Student: The target is an Immunity protein 35 domain-containing protein from Streptomyces, possibly just one domain of it: MTAGIVWDAVRAPYSALGDGFTAPEELRSTVKALGVGAVWCDPFLPAIYILVPPGTSGYWPRDRGLVGVVCLGGNPPFSQCIVVPSLDRTSPPGHYWLIPPDYGGPVLADPEHLYEALCARAAEAASSAPTTR

The starting design is a 94-residue minibinder: SAYRKAFERMLDFVDVIYDELNPKSEKMREAFRRMRELVKKYAKEPSIEALENLIEDLEELAEEYDPDDEEDKIILKYIFALIDRAEFYREMLQ

The predicted pose of the binder on its target:
């Protein structure tokens, strides 16, 4: 199923979720805690892609949003830019699903919930400011 | 540097896609070679300016391809994917 017909995607850098993701299971656990649906990762950026309803990109906050977090629409040119892993890719190397769309739950995340969850993590990171500079 | 790593990751992206796509067309092989060479060109002195110049050169490269041609659509997809990745790094590292 091609992007833009059934979903949009929110791309969040790993840094929006935390730091030091060295094992796939650490990232997977963190992503599951967001309370979302299907998610794949691109370890080359690095970033995750969280599936959201088509049209979300039209109203996702852009002006003072989370650093590096964007909502990508399924329409050209965005749908033509996205590399989506095949469904059987669930572990490294390369792009792979952290929560595959056939996992048995809702495929698409609720955009308002997702935005709030990411904001909460950003606020958490700010309150945990480095102890030494 | 963080910019050096960004360029290394963009080069890795181009190489992985080329290997997975395994293009049979000389036109497509040449397009990927040109993308790769542009990344390498600016990777020599990594900086925010290098990212901006890379984006400019990739946009110029994209102009050589016809979005109504089936093969060129595939080439354009990956040129724009590379531009999007460079813009991601520009945003993250500024």
């Amino acid at each position: 199923m091609t992007a833009g017909i059934v979903w949009d995607a929110v791309r969040a850098p790993y840094s929006a979720l935390g730091d030091g993701f060295t094992a796939p299971e650490e990232l997977r656990s963190t992503v599951k805690a967001l309370g979302v649906g299907a998610v794949w990762c691109d370890p080359f950026l690095p970033a995750i892609y969280i599936l959201v309803p088509p049209g979300t990109s039209g109203y996702w906050p852009r002006d003072r949003g989370l650093v590096g977090v964007v909502c990508l629409g399924g329409n050209p040119p965005f749908s033509q830019c996205i590399v989506v892993p095949s469904l059987d890719r669930t572990s490294p190397p390369g792009h792979y699903w952290l929560i595959p769309p056939d996992y048995g739950g809702p495929v698409l995340a609720d955009p308002e919930h997702l935005y709030e969850a990411l904001c909460a993590r950003a606020a958490e990171a700010a309150s945990s400011a480095p102890t030494t500079r | 540097s963080a910019y050096r790593k960004a360029f290394e990751r963009m080069l890795d992206f181009v190489d992985v896609i080329y290997d997975e796509l395994n293009p049979k067309s000389e036109k497509m092989r040449e397009a990927f070679r040109r993308m790769r060479e542009l990344v390498k060109k600016y990777a020599k002195e990594p900086s925010i300016e290098a990212l901006e110049n890379l984006i400019e050169d990739l946009e110029e490269l994209a102009e050589e391809y016809d979005p109504d041609d089936e093969e060129d659509k595939i080439i354009l997809k990956y040129i724009f994917a590379l531009i999007d990745r460079a813009e991601f790094y520009r945003e993250m590292l500024q």

How does it sit?

Tutor: It binds through helices 1 and 4 in the model. Binder R9, V16, R85 and Y89 gather around the target loop carrying F44 and L45, while binder F88 and M92 rest against target P13. Salt bridges join binder D84 to target R11 and binder R85 to target D42. All structures and binding effects here are computed predictions, with no experimental measurements behind them.

Student: What does D to F at binder position 12 do?

Tutor: No real change is expected. On helix 1, the aspartate only grazes target F44, whereas phenylalanine packs against it. Binder F13 loses its contact with target V83, however, which may cancel the benefit. We keep the parent sequence, meaning the best design so far.

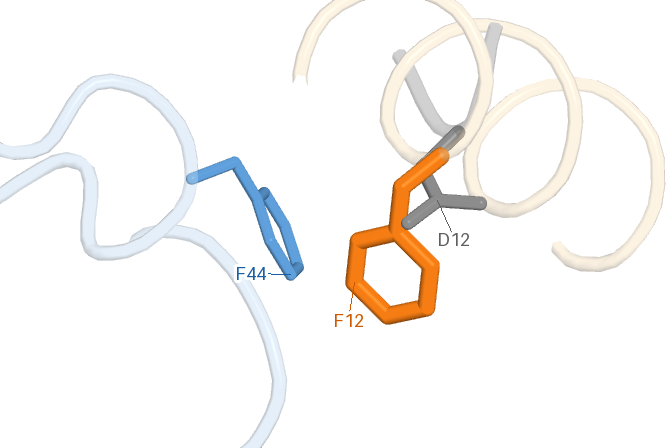
D to F at position 12 beside target F44, with the old side chain gray, the new one orange and target residues blue. Only one of the repeated predictions is pictured each time, with dashes for its possible hydrogen bonds; some don't hold up in repeat predictions, and the text doesn't count them.

Student: And F to Y at position 80?

Tutor: This mutant is expected to bind about as well as the parent sequence. Either ring, on helix 4, just brushes target C81, and the added hydroxyl finds no target partner. F80 stays.

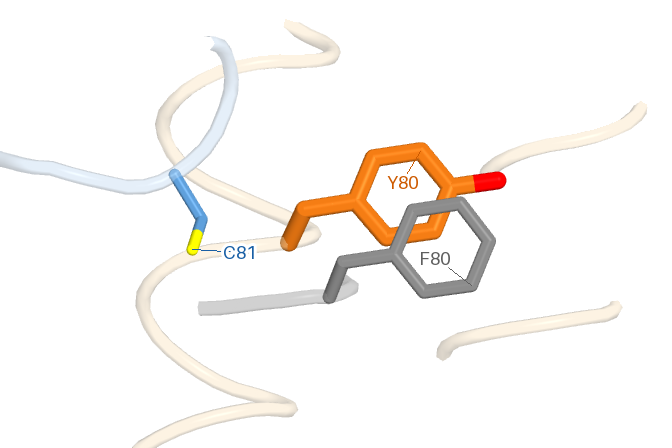
F to Y at position 80, with target C81.

Student: What about R to L at position 9?

Tutor: The substitution is expected to be neutral, so it is not kept. Arginine on helix 1 lies against target F44 and P46 and hydrogen bonds to the backbone of target L45. Leucine retains only the F44 contact, which suggests that the others add little here.

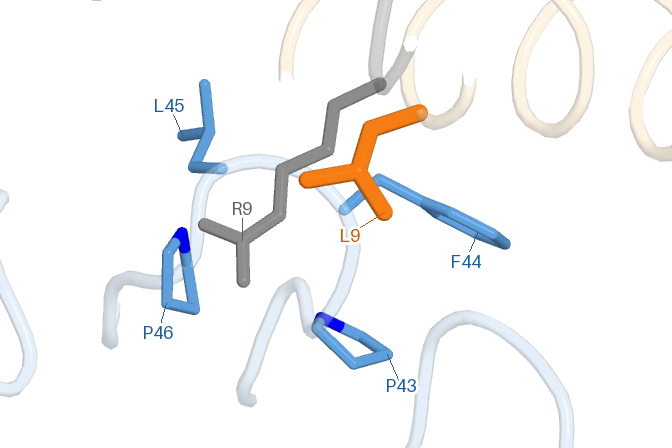
R to L at position 9, with target P43, F44, L45 and P46.

Student: How does K to F at position 77 fare?

Tutor: It is expected to help. Lysine on helix 4 hardly reaches target Q80, C81 and I82, but phenylalanine packs against these and target V83. A broad nonpolar ring plausibly suits this largely hydrophobic stretch better than a flexible, charged chain. Although binder R9 loses its hydrogen bond to target L45, this mutant becomes the parent sequence.

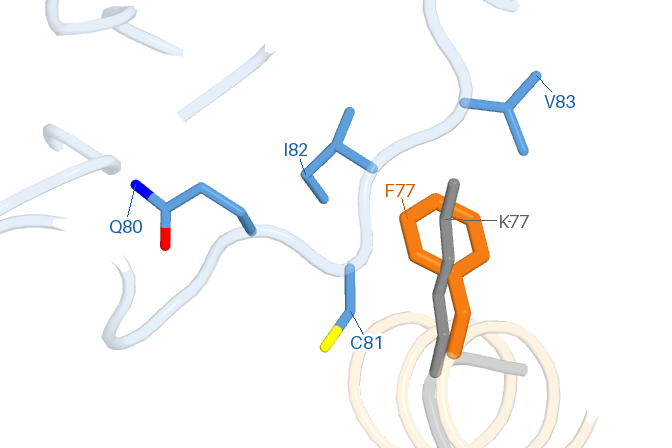
K to F at position 77, with target Q80, C81, I82 and V83.

Student: What happens with M to R at position 92?

Tutor: That is expected to hurt badly. Methionine, near the end of helix 4, nestles against target P13 and V67. With arginine, the binder has no reliable predicted placement, so its contacts cannot be read. A bulky charged group may fit poorly against those nonpolar residues. M92 remains.

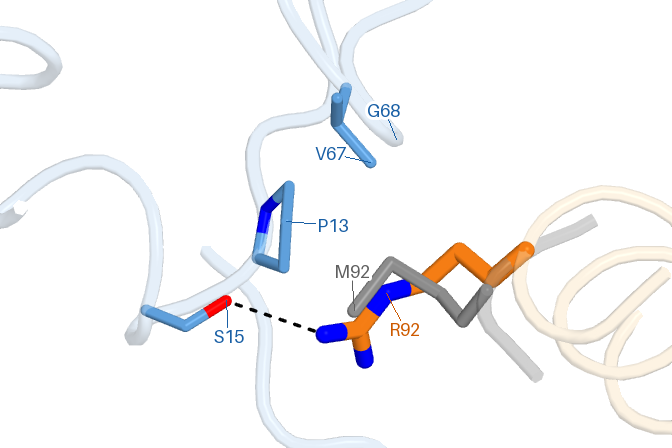
M to R at position 92, with target P13, S15, V67 and G68.

Student: And Y to H at position 89?

Tutor: This one is expected to help a great deal, and it joins the parent sequence. Tyrosine on helix 4 packs against target L45 and hydrogen bonds to the backbone of target F44 and L45. Histidine keeps the packing without those bonds, and binder F13 gains contact with target F44. The smaller ring might let the loop settle better, but the contacts alone do not explain so large a gain.

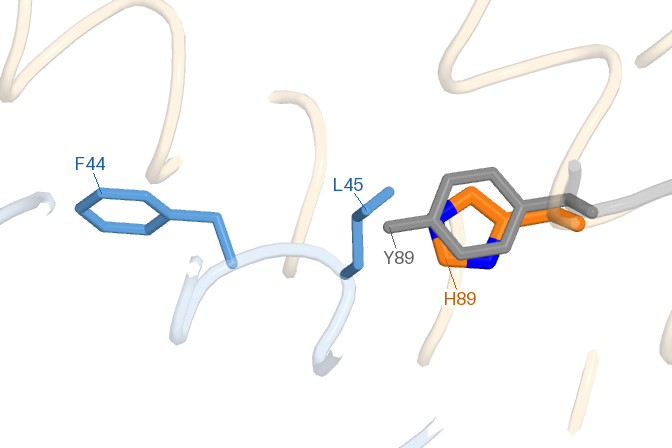
Y to H at position 89, with target F44 and L45.

Student: What follows from F to I at position 13?

Tutor: The substitution is expected to hurt severely and is dropped. From helix 1, phenylalanine touches target F44, V83 and H95, while the isoleucine mutant cannot be placed on the target with confidence. A shorter, branched side chain probably cannot span that surface as a flat ring does.

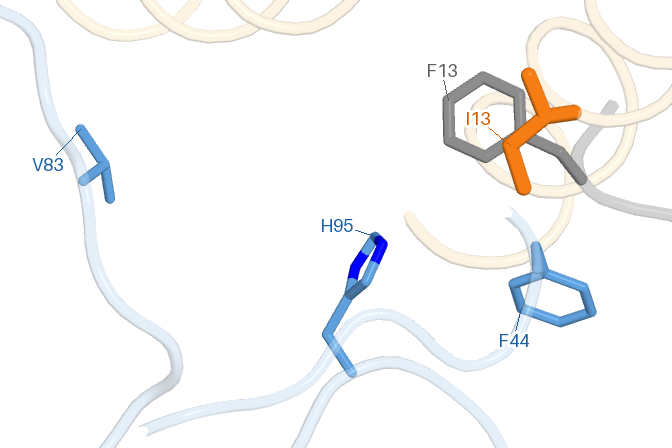
F to I at position 13, with target F44, V83 and H95.

Student: How about F to L at position 77?

Tutor: Leucine is expected to hurt a lot. It still meets target Q80 and C81, but loses target I82 and V83. Taken with the lysine result, this suggests that the position needs the ring's reach as well as its nonpolar character. F77 stays.

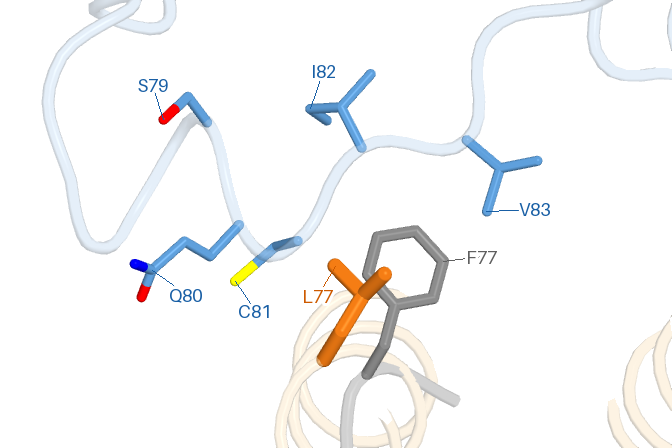
F to L at position 77, with target S79, Q80, C81, I82 and V83.

Student: What does R to L at position 85 do?

Tutor: It is expected to hurt greatly. Arginine on helix 4 pairs with target D42 and leans on target L45. Leucine packs against target F44 and L45 but cannot form the salt bridge. The bridge from binder D84 to target R11 also goes, along with some packing on target Q80 and C81. New contacts, including a bridge from binder E20 to target R89, do not compensate. The positive charge seems important, and the mutant is set aside.

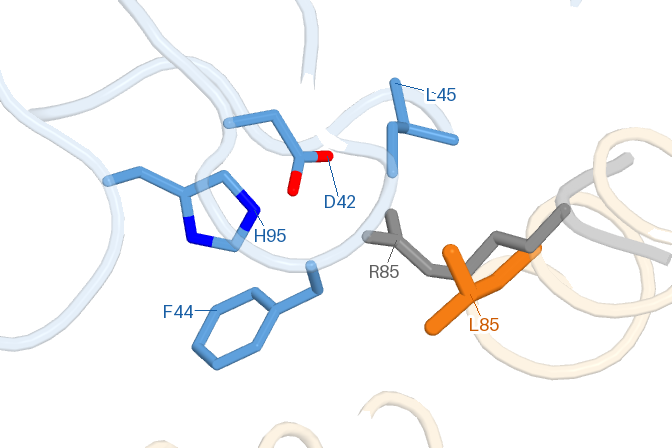
R to L at position 85, with target D42, F44, L45 and H95.

Student: And A to S at position 81?

Tutor: Serine is expected to help, and it is carried forward. Alanine on helix 4 only skims target C81, whereas serine packs against it and hydrogen bonds to its backbone. Binder R85 also gains a hydrogen bond to target H95. The hydroxyl likely supplies a polar partner while adding little bulk.

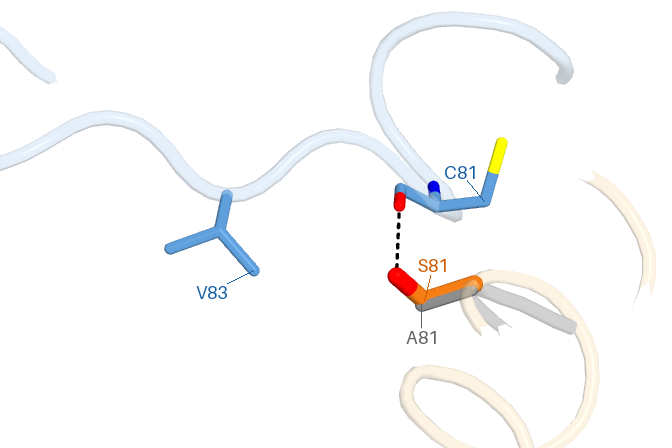
A to S at position 81, with target C81 and V83.

Student: What about R to K at position 85?

Tutor: This substitution is expected to help, giving a new parent sequence. Lysine preserves the salt bridge to target D42, the hydrogen bond to target H95 and the packing on target L45, and adds packing on target F44. Binder H89 now hydrogen bonds to the backbone of target F44 and L45, and binder V16 reaches target P93, though binder F13 and S81 lose some packing. Unlike leucine, lysine keeps the charge, and its slimmer tip may fit better than arginine's.

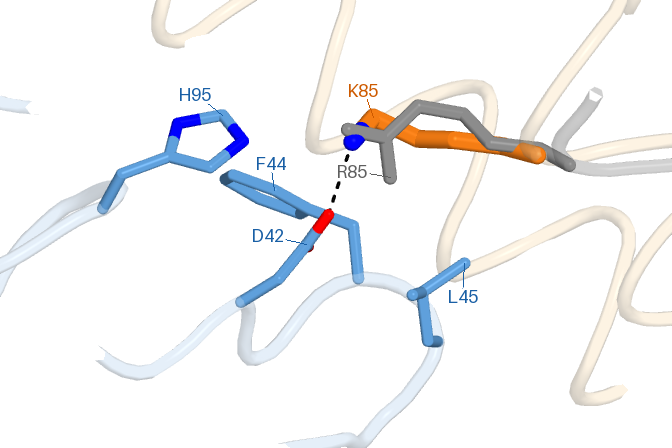
R to K at position 85, with target D42, F44, L45 and H95.

Student: How does Y to A at position 78 turn out?

Tutor: Binding is expected to stay about the same. The helix 4 tyrosine makes only glancing contact with target V83, and alanine has no lasting contact at all, so the ring apparently contributes little. The parent sequence keeps Y78.

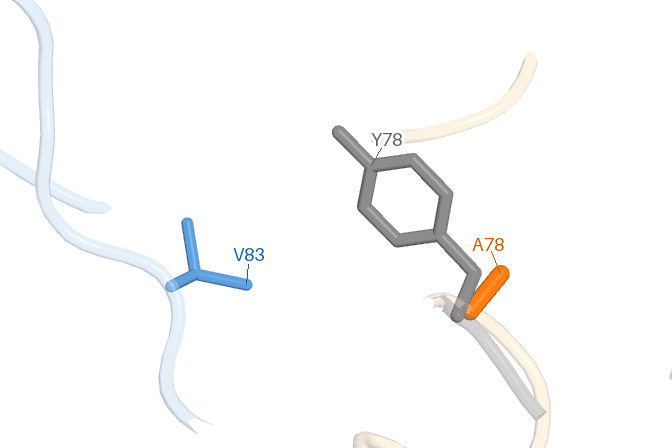
Y to A at position 78, with target V83.

Student: And M to K at position 92?

Tutor: Lysine is expected to hurt, so methionine stays. The mutant trades packing on target P13 for a hydrogen bond to the backbone of target L45. Since arginine also fares poorly, nonpolar contact seems worth more here than a positive charge.

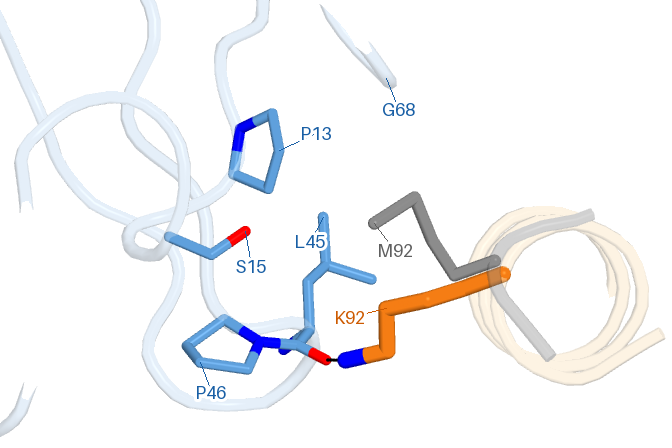
M to K at position 92, with target P13, S15, L45, P46 and G68.

Student: What comes of F to S at position 88?

Tutor: It is expected to hurt and is not adopted. The helix 4 ring covers target R11, P13, L45 and A47, while serine touches only L45. Binder M92 picks up contact with target L45, but binder R9 loses a hydrogen bond to the backbone of target P43. Serine is probably too small to cover this patch.

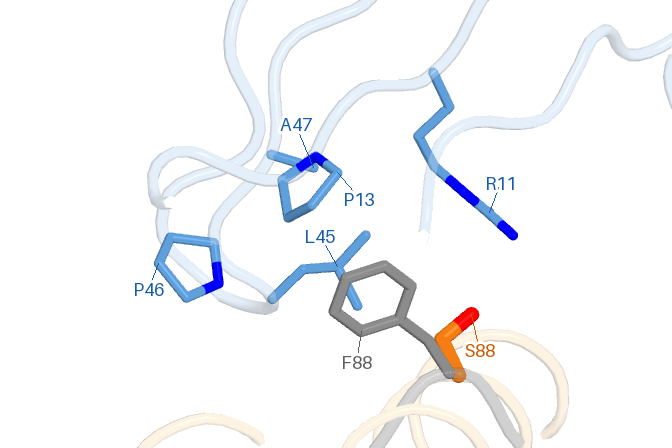
F to S at position 88, with target R11, P13, L45, P46 and A47.

Student: What about F to L at position 80?

Tutor: That is expected neither to help nor to hurt. Phenylalanine lightly brushes target Q80 and C81, and leucine packs more fully on C81. As with tyrosine, the position seems tolerant, and F80 is retained.

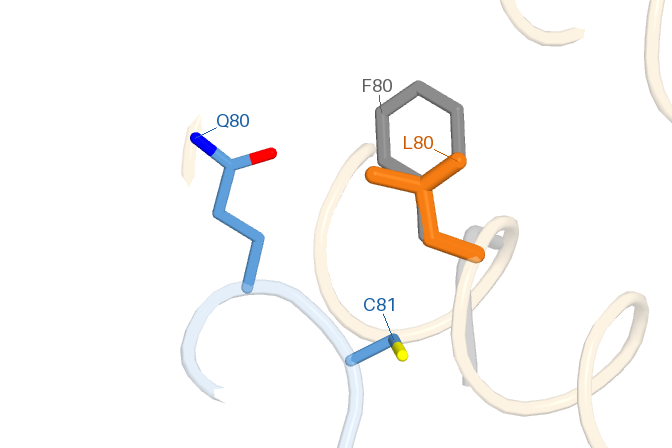
F to L at position 80, with target Q80 and C81.

Student: And E to I at position 20?

Tutor: Little difference is expected, so the parent sequence stands. Glutamate on helix 1 sits at the fringe of target R89, P93 and G94, and isoleucine only grazes P93. Neither appears close enough to matter much.

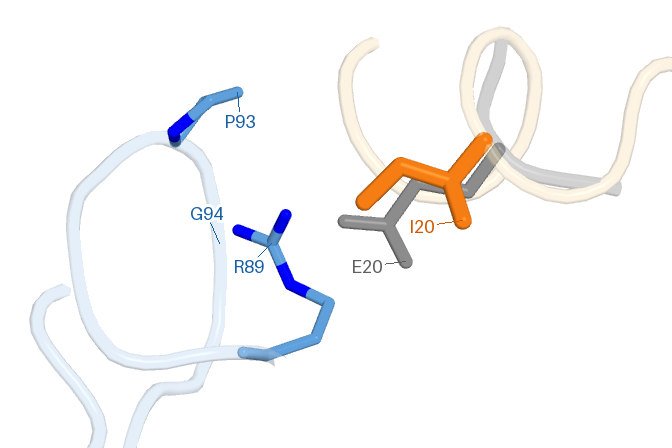
E to I at position 20, with target R89, P93 and G94.

Student: Which design is best overall?

Tutor: The one with K to F at position 77, A to S at position 81, R to K at position 85 and Y to H at position 89. It is predicted to bind far better than the start, with a confidently modelled interface: SAYRKAFERMLDFVDVIYDELNPKSEKMREAFRRMRELVKKYAKEPSIEALENLIEDLEELAEEYDPDDEEDKIILFYIFSLIDKAEFHREMLQ

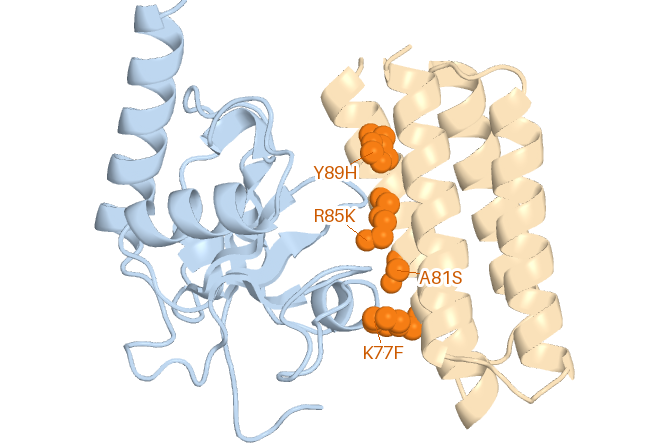
The final complex, with the target pale blue, the binder pale orange and the side chains that differ from the start as orange spheres.

Student: So what does this target want from a binder?

Tutor: The predictions favor aromatic rings on its largely nonpolar patches: binder F13 against target F44 and H95, binder F77 along target Q80 to V83, and binder F88 over target P13, L45 and A47. They also favor methionine at binder position 92, beside target P13.

Among the polar positions, they favor a positive charge at binder 85 facing target D42, preferably lysine, with serine at binder 81 for the backbone of target C81 and histidine at binder 89 beside target F44 and L45. Binder D84 pairs with target R11, though it is never varied.

They argue against shrinking those phenylalanines, removing the charge at binder 85 or adding a positive one at binder 92. The substitutions tried at binder positions 9, 12, 20, 78 and 80 make little predicted difference.